Side-chain replacements in a minibinder against trigger factor

The target was trigger factor from Paracoccaceae, possibly a single domain of the protein.

Target sequence: MSRPGSLCAFEGAWIFEREITDRRGASSGRVEGRAVYIATPDGLAYEETGQMRLGQGAPMTATRRYLWKEGRAGRIAVFFEDGRAFHDFELGAAAHGVHFCDPDTYKVAYDFENWPNWRVAWRVAGPAKDYKMVTLYRPAQ

Starting binder sequence: MAKLAEIELLLYGLRVTATIPLSDVVVGVERKIDVDGLEVPVEFERSADGIVLRQLAPDPADDSPQTSEVRLR

Folding the sequences together gives this model.
Amino acid sequence: MSRPGSLCAFEGAWIFEREITDRRGASSGRVEGRAVYIATPDGLAYEETGQMRLGQGAPMTATRRYLWKEGRAGRIAVFFEDGRAFHDFELGAAAHGVHFCDPDTYKVAYDFENWPNWRVAWRVAGPAKDYKMVTLYRPAQ
Amino acid sequence: MAKLAEIELLLYGLRVTATIPLSDVVVGVERKIDVDGLEVPVEFERSADGIVLRQLAPDPADDSPQTSEVRLR
Repeated sequence: MSRPGSLCAFEGAWIFEREITDRRGASSGRVEGRAVYIATPDGLAYEETGQMRLGQGAPMTATRRYLWKEGRAGRIAVFFEDGRAFHDFELGAAAHGVHFCDPDTYKVAYDFENWPNWRVAWRVAGPAKDYKMVTLYRPAQ
Repeated sequence: MAKLAEIELLLYGLRVTATIPLSDVVVGVERKIDVDGLEVPVEFERSADGIVLRQLAPDPADDSPQTSEVRLR
């Protein structure tokens, strides 16, 4: 069992599934789809496309984009699509990050112990937000 | 036969394409639209190119209001 050694380990295509638990509305959501990390001059561009269902609702197309770059030694820095900083983390068997967007807090936990299968857990909390998301990734091929 | 509108929303950090009844598209009024039980506060505005949706409640990590074109179906 190996761990990602650097940013380039993420490059390529992934299949994901995500569970969303939103305590505000007592609702649940699920997203299933594909994600890719595409090489760029500065790092990797992350793009995902999937189908979201809220409760028993019809599927809706959902997309998300980030930029992943090498940070200080042993770290990865993540940016929103427009280049604003999001969070960073230290590569290892597990990693943690935080993003403050007053009045909200976004906490993330990465789990690489079963690489190349990996897991990301977000917890988002604020006056009007209280949800978590757990995403499981596996290589597309 | 209900007419439908296609909109884009930010939900849980994702851009989501949703379909709502056209009757929910009321220009110039702040209101909550229902997406499968999730209430999303919005305002619809007329522009030169049609109708634009502006999402009002707290979005994921973005502190700017999100706007998107409303497509009639």

All structures and binding changes described here were predicted by computation, and none was observed experimentally.

Trial 1 introduced Y12F, D36E and A61P into loops of the starting binder, the initial reference, and predicted affinity stayed about level. F12 still lay against target I20, D22 and Y131 but lacked the hydroxyl that had bonded to D22. The longer E36 hydrogen-bonded to the backbone of target A58, while P61 exchanged target F80 for C101. Gains and losses may have cancelled, and the reference was kept.

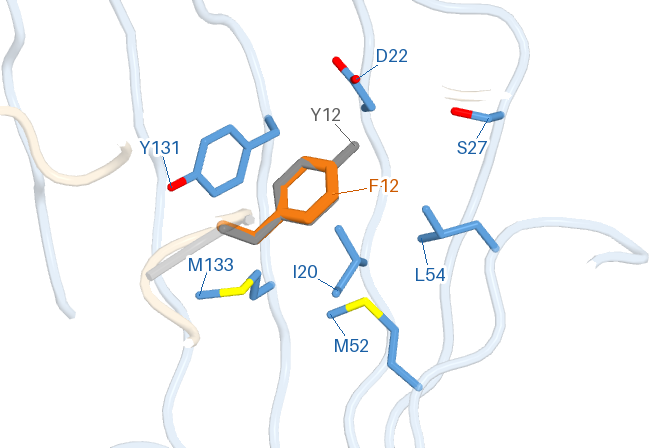
Y12F near target I20, D22 and Y131, with the old side chain gray, the new one orange and target residues blue. Each close-up shows one of several predicted models, with close polar atoms joined by dashes; only those that persist from model to model count as bonds in the text.

In trial 2, L11Y, R15G, V35Y and L38M were predicted to diminish binding severely. No reliable complex emerged, leaving the cause uncertain. In the reference, strand residue R15 had paired its backbone with target T63, while V35 and L38 had rested on target M60 and L54. Glycine may have loosened that strand.

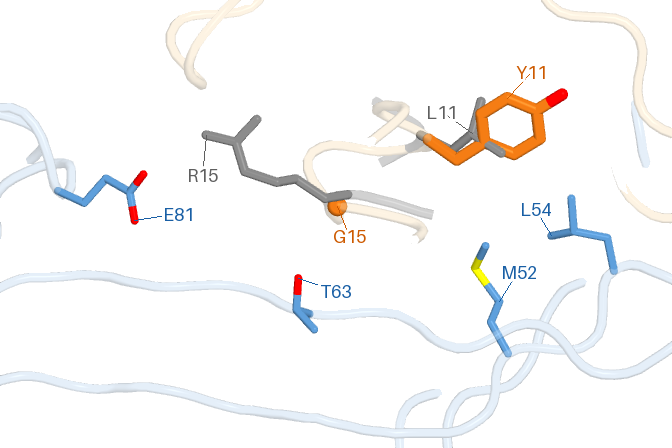
R15G and L11Y with target M52, L54, T63 and E81.

Trial 3 combined D59N, D62N and D63L, with little effect on predicted affinity. These loop positions only grazed the target before and after, which probably explains why removing their negative charges mattered so little. The reference stood.

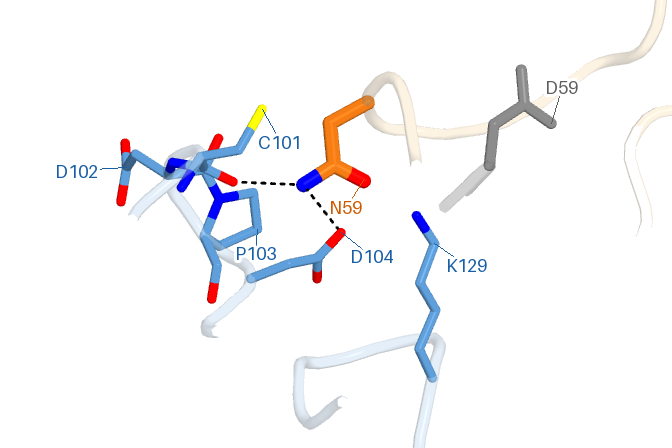
D59N near target C101, D104 and K129, with the old binder laid onto the new pose.

Trial 4, with L14I, P58D and A61L, was expected to bind about as well as the reference and was not adopted. On the strand, I14 kept target M52 and A62 but traded R64 for R18. L61 added target F86 to its neighbours F80 and Y106. Both sites apparently accepted another aliphatic side chain.

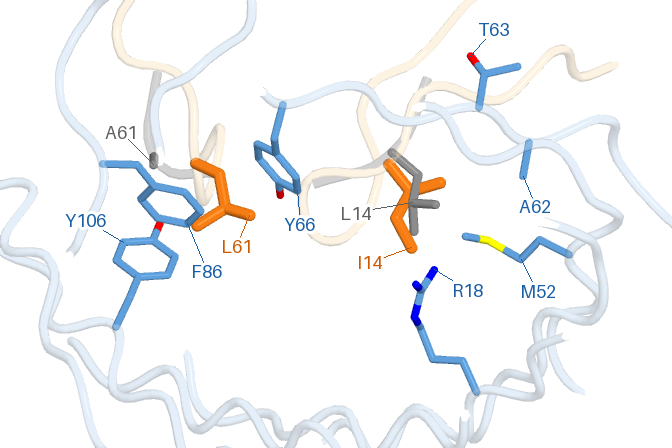
L14I and A61L among target R18, M52, A62, F86 and Y106.

With G13P, R15A and V35L in trial 5, predicted affinity fell steeply. The binder could not be placed with confidence. Proline may have strained the loop leading into the strand that paired with target T63, but the replacements could not be judged separately.

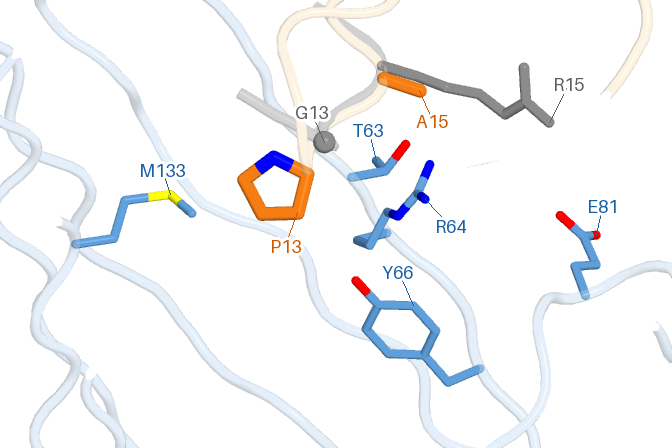
R15A and G13P beside target T63, R64 and E81.

Trial 6 made G13I, V16Y, T17V and A61Y, and the variant was expected to be a far weaker binder. Again there was no trustworthy structure. V16 had fitted against target M52 and M60, beside the backbone bond from T17 to target T61, so a tyrosine there might have crowded the strand pairing.

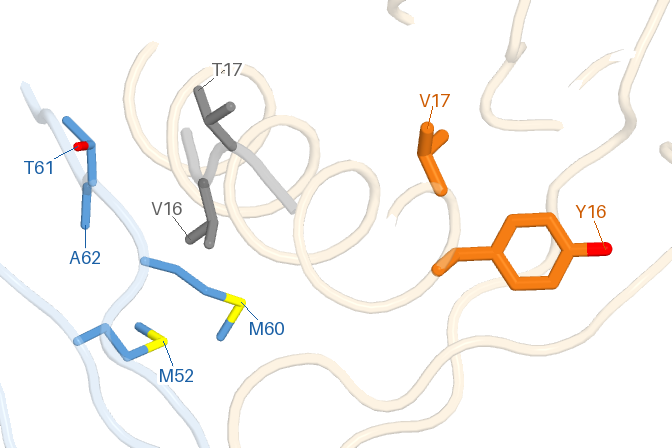
V16Y and T17V near target M52, M60 and T61, with the variant laid onto the earlier design's pose.

Trial 7 brought together G13Q, L14M and A61P, which were predicted to boost binding. Glycine had scarcely reached the target, whereas Q13 lay against target Y106, W122 and M133 and hydrogen-bonded to Y131. The flexible M14 kept target A62 and R64, exchanging M52 for R18 and V31. P61 met target C101 and Y106, and nearby binder D59 now hydrogen-bonded to target Y106 and Y131. Filling the space at position 13 was a plausible source of the gain, though untested alone. This design became the reference.

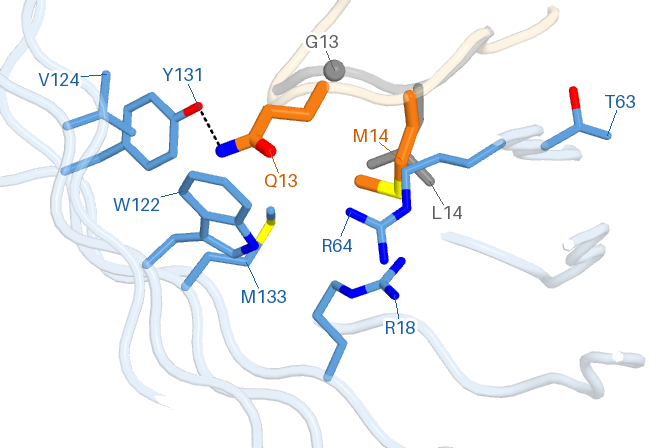
L14M and G13Q with target R18, R64, W122, Y131 and M133.

Predicted affinity dropped sharply in trial 8, which carried Y12F, R15E, T17N and P61N. No dependable pose was obtained. Because Y12F had been tolerated in trial 1, suspicion fell more on the others, particularly R15E and T17N, which altered the residues paired with target T63 and T61.

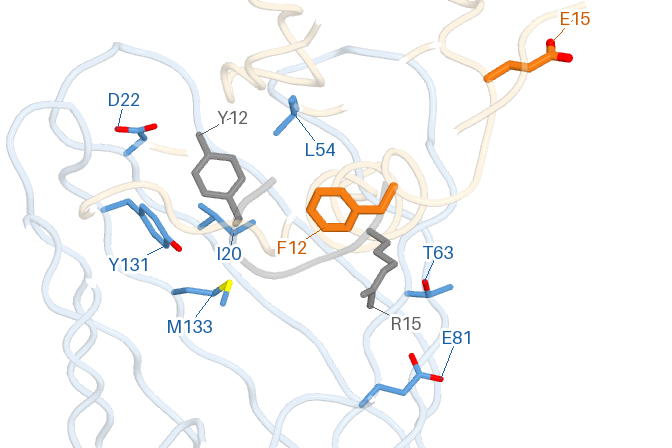
Y12F and R15E near target I20, D22, T63 and E81, with the variant laid onto the earlier design's pose.

The replacements of trial 9, Y12L, M14E, D36F and D62E, were predicted to diminish binding greatly. The complex was too uncertain to interpret. Y12L removed the ring that had covered target I20 and Y131, and M14E put a charge where methionine had met target V31 and A62. Either could have been costly.

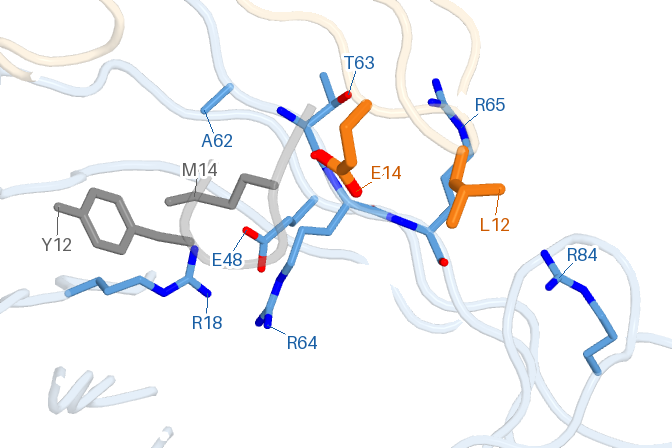
M14E and Y12L with target R18, E48, A62 and R64, the variant laid onto the earlier design's pose.

Trial 10 tested M14F, D59E and P61K, yielding what was expected to be a much weaker binder. F14 reached target M52 and M133 but left V31 and A62, while neighbouring Q13 lost its hold on target W122 and its bond to Y131. The rigid ring may have displaced it. E59 preserved the hydrogen bonds of aspartate, but K61 gave up the packing of proline on target C101 and Y106.

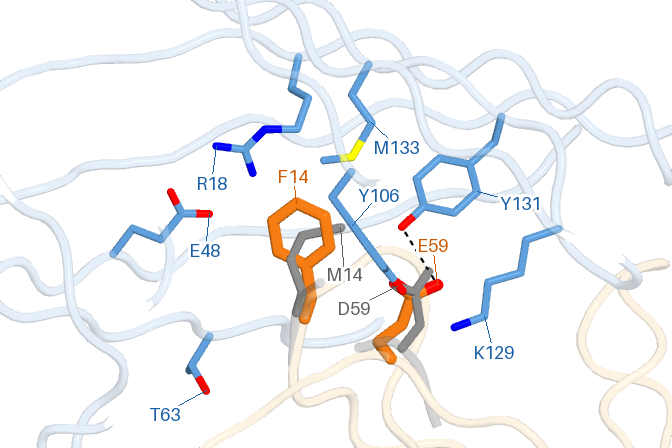
M14F and D59E among target R18, Y106, K129, Y131 and M133.

In trial 11, Y12F, V16A, D59L and D62E lowered predicted affinity. F12 lost the hydrogen bond to target D22, and the small A16 only brushed target M52 and M60. Leucine could not reproduce the bonds from D59 to target Y106 and Y131 and made no lasting contact. E62 kept a backbone bond to target R84 but lost F80, C101 and H99. The cost was probably shared.

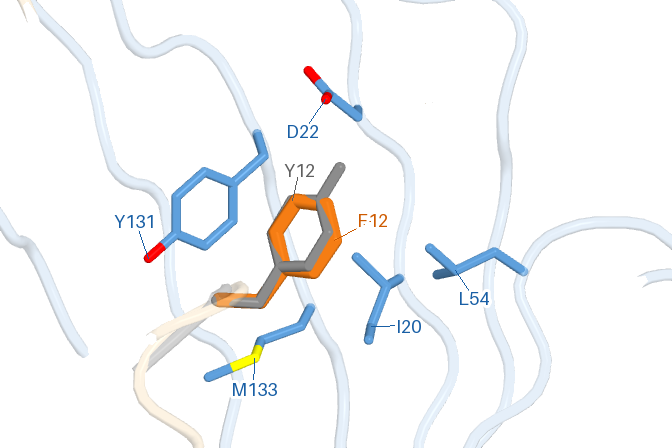
Y12F beside target I20, D22 and Y131.

Trial 12, comprising L11Y, Y12F, Q13E and D36S, was also expected to give a weaker binder. Y11 gained target L54, S36 moved from target G57 to M60, and E13 formed a salt bridge with target R64. However, E13 no longer rested on target W122 or M133, and F12 lacked the bond to D22. The new charge pair apparently did not repay the losses.

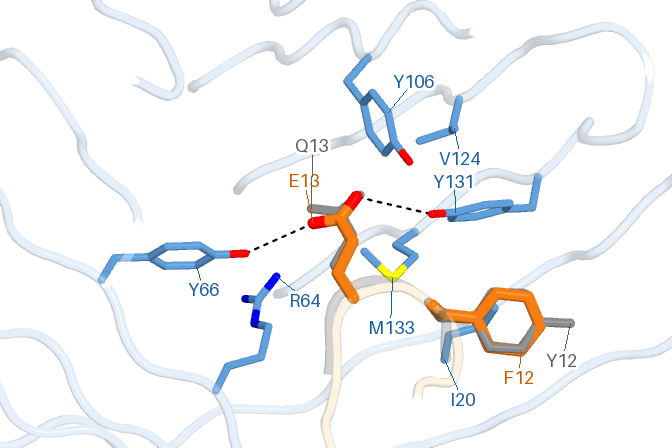
Q13E and Y12F with target I20, R64, Y106, Y131 and M133.

R15N, V16A, D36L and D62E, in trial 13, produced a large fall in predicted affinity. No convincing arrangement was found. Asparagine and alanine favor strands less than the residues they replaced, so the segment paired with target T63 may have been destabilized.

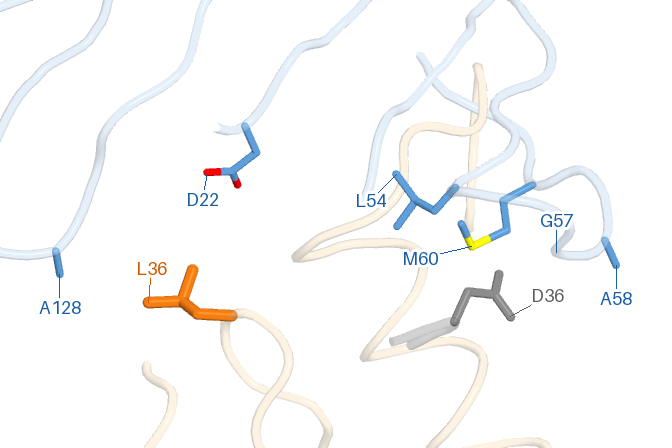
D36L near target G57, A58 and M60, with the variant laid onto the earlier design's pose.

Trial 14 applied Y12W, R15P and V35I and was predicted to diminish binding markedly. W12 kept a hydrogen bond to target D22 and spread onto G29, M52 and L54, while I35 stayed on target M60. Even P15 retained a backbone bond to target T63. Binder Q13, P58 and D59 each lost an interaction, but the contacts did not explain so large a decline. Strain from proline within a strand was one possibility.

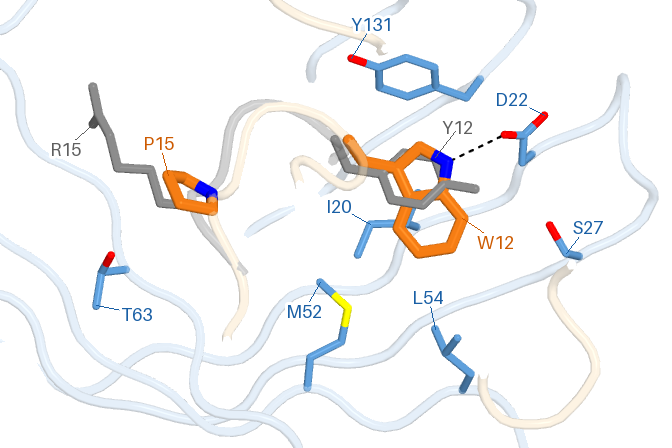
Y12W and R15P with target I20, D22, M52, L54 and T63.

In trial 15, the loop replacements D49R, A57Q, P60N and S64K raised predicted affinity. Where serine had barely reached the target, K64 formed a salt bridge with target D82, despite the like charge of R84 nearby. N60 gave up the packing of proline on target F80 and Y106, but P61 now settled on target F80 and F86 and made a backbone bond to H99. R49 stayed clear of the target, and Q57 only skimmed its A128. The salt bridge and the resettled loop may both have helped, and all four replacements entered the reference.

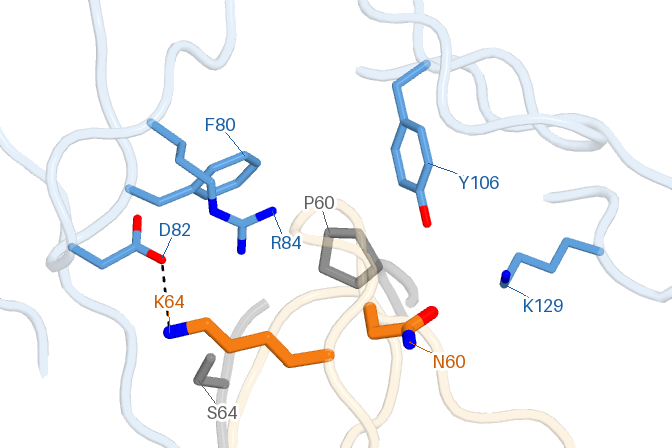
P60N and S64K near target F80, D82, R84 and Y106.

The variant of trial 16, with V35A, D36S and D62N, was expected to be a weaker binder. S36 gained a hydrogen bond to the backbone of target A58, and N62 bonded to target D82 and R84. A35, however, largely lost touch with target M60, suggesting that added polar contacts did not compensate for lost hydrophobic packing.

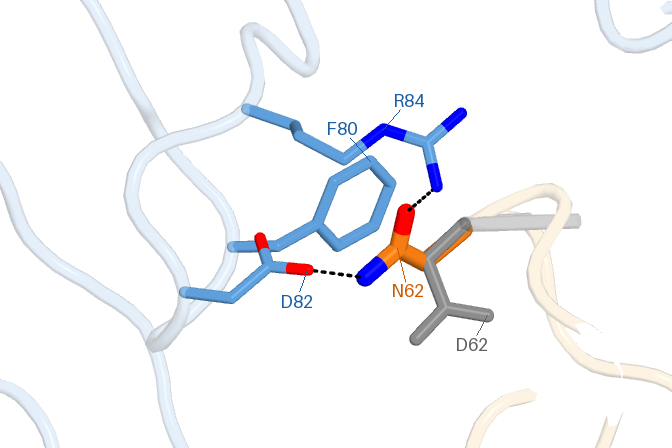
D62N with target F80, D82 and R84.

Predicted affinity fell in trial 17, which combined R15K, D62E and D63A. K15 preserved the backbone bond to target T63. The longer E62 brought its charge close to target D82, a likely repulsion, and A63 nearly lost the contact that aspartate had made with target C101.

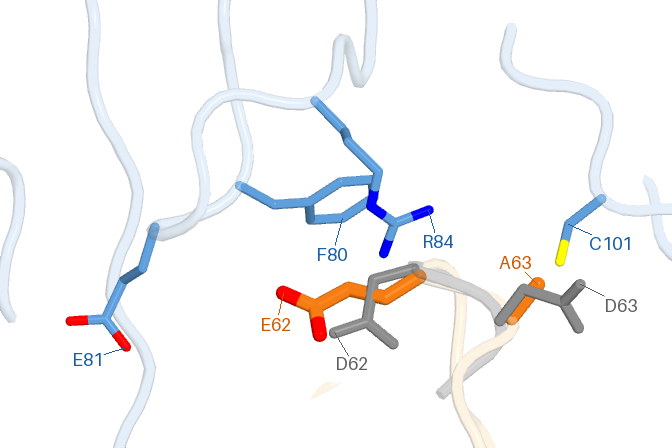
D62E and D63A near target F80, R84 and C101.

The best design overall was that of trial 15, carrying G13Q, L14M, D49R, A57Q, P60N, A61P and S64K. Its interface was modelled with confidence, and it was expected to be a stronger binder than the starting design.

Final binder sequence: MAKLAEIELLLYQMRVTATIPLSDVVVGVERKIDVDGLEVPVEFERSARGIVLRQLQPDNPDDKPQTSEVRLR

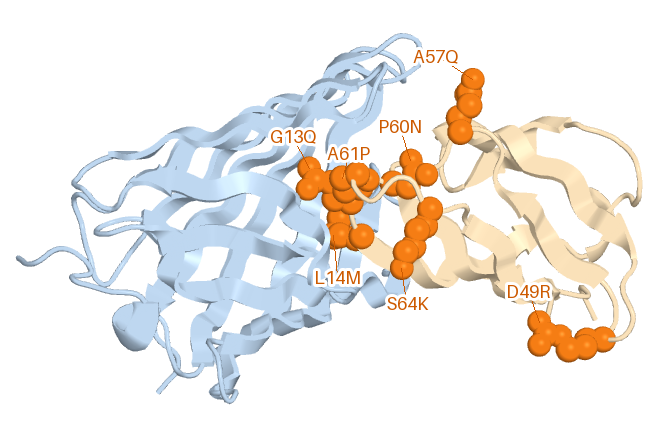
The whole final complex, with the target pale blue, the binder pale orange and side chains that differ from the start as orange spheres.

The predictions favored a binder strand paired with target T61 and T63 through R15 and T17, with a flexible hydrophobic residue at 14 and valine at 16 against target M52 and M60. Just before the strand, they favored tyrosine at 12, bonded to target D22, and glutamine at 13, reaching target Y106, Y131 and M133. Binder V35 and L38 supplied hydrophobic cover for target M60 and L54. In the later loop, the preferred set was aspartate at 59 for the target's two tyrosines, proline at 61 against its aromatic patch, aspartate at 62 and lysine at 64 facing target D82. Since replacements were always made in groups, the warnings remained inferences: the predictions disfavored designs that replaced R15, put charge or an aromatic ring at 14, changed the size of V16 or the shape of V35, or lengthened D62 to glutamate.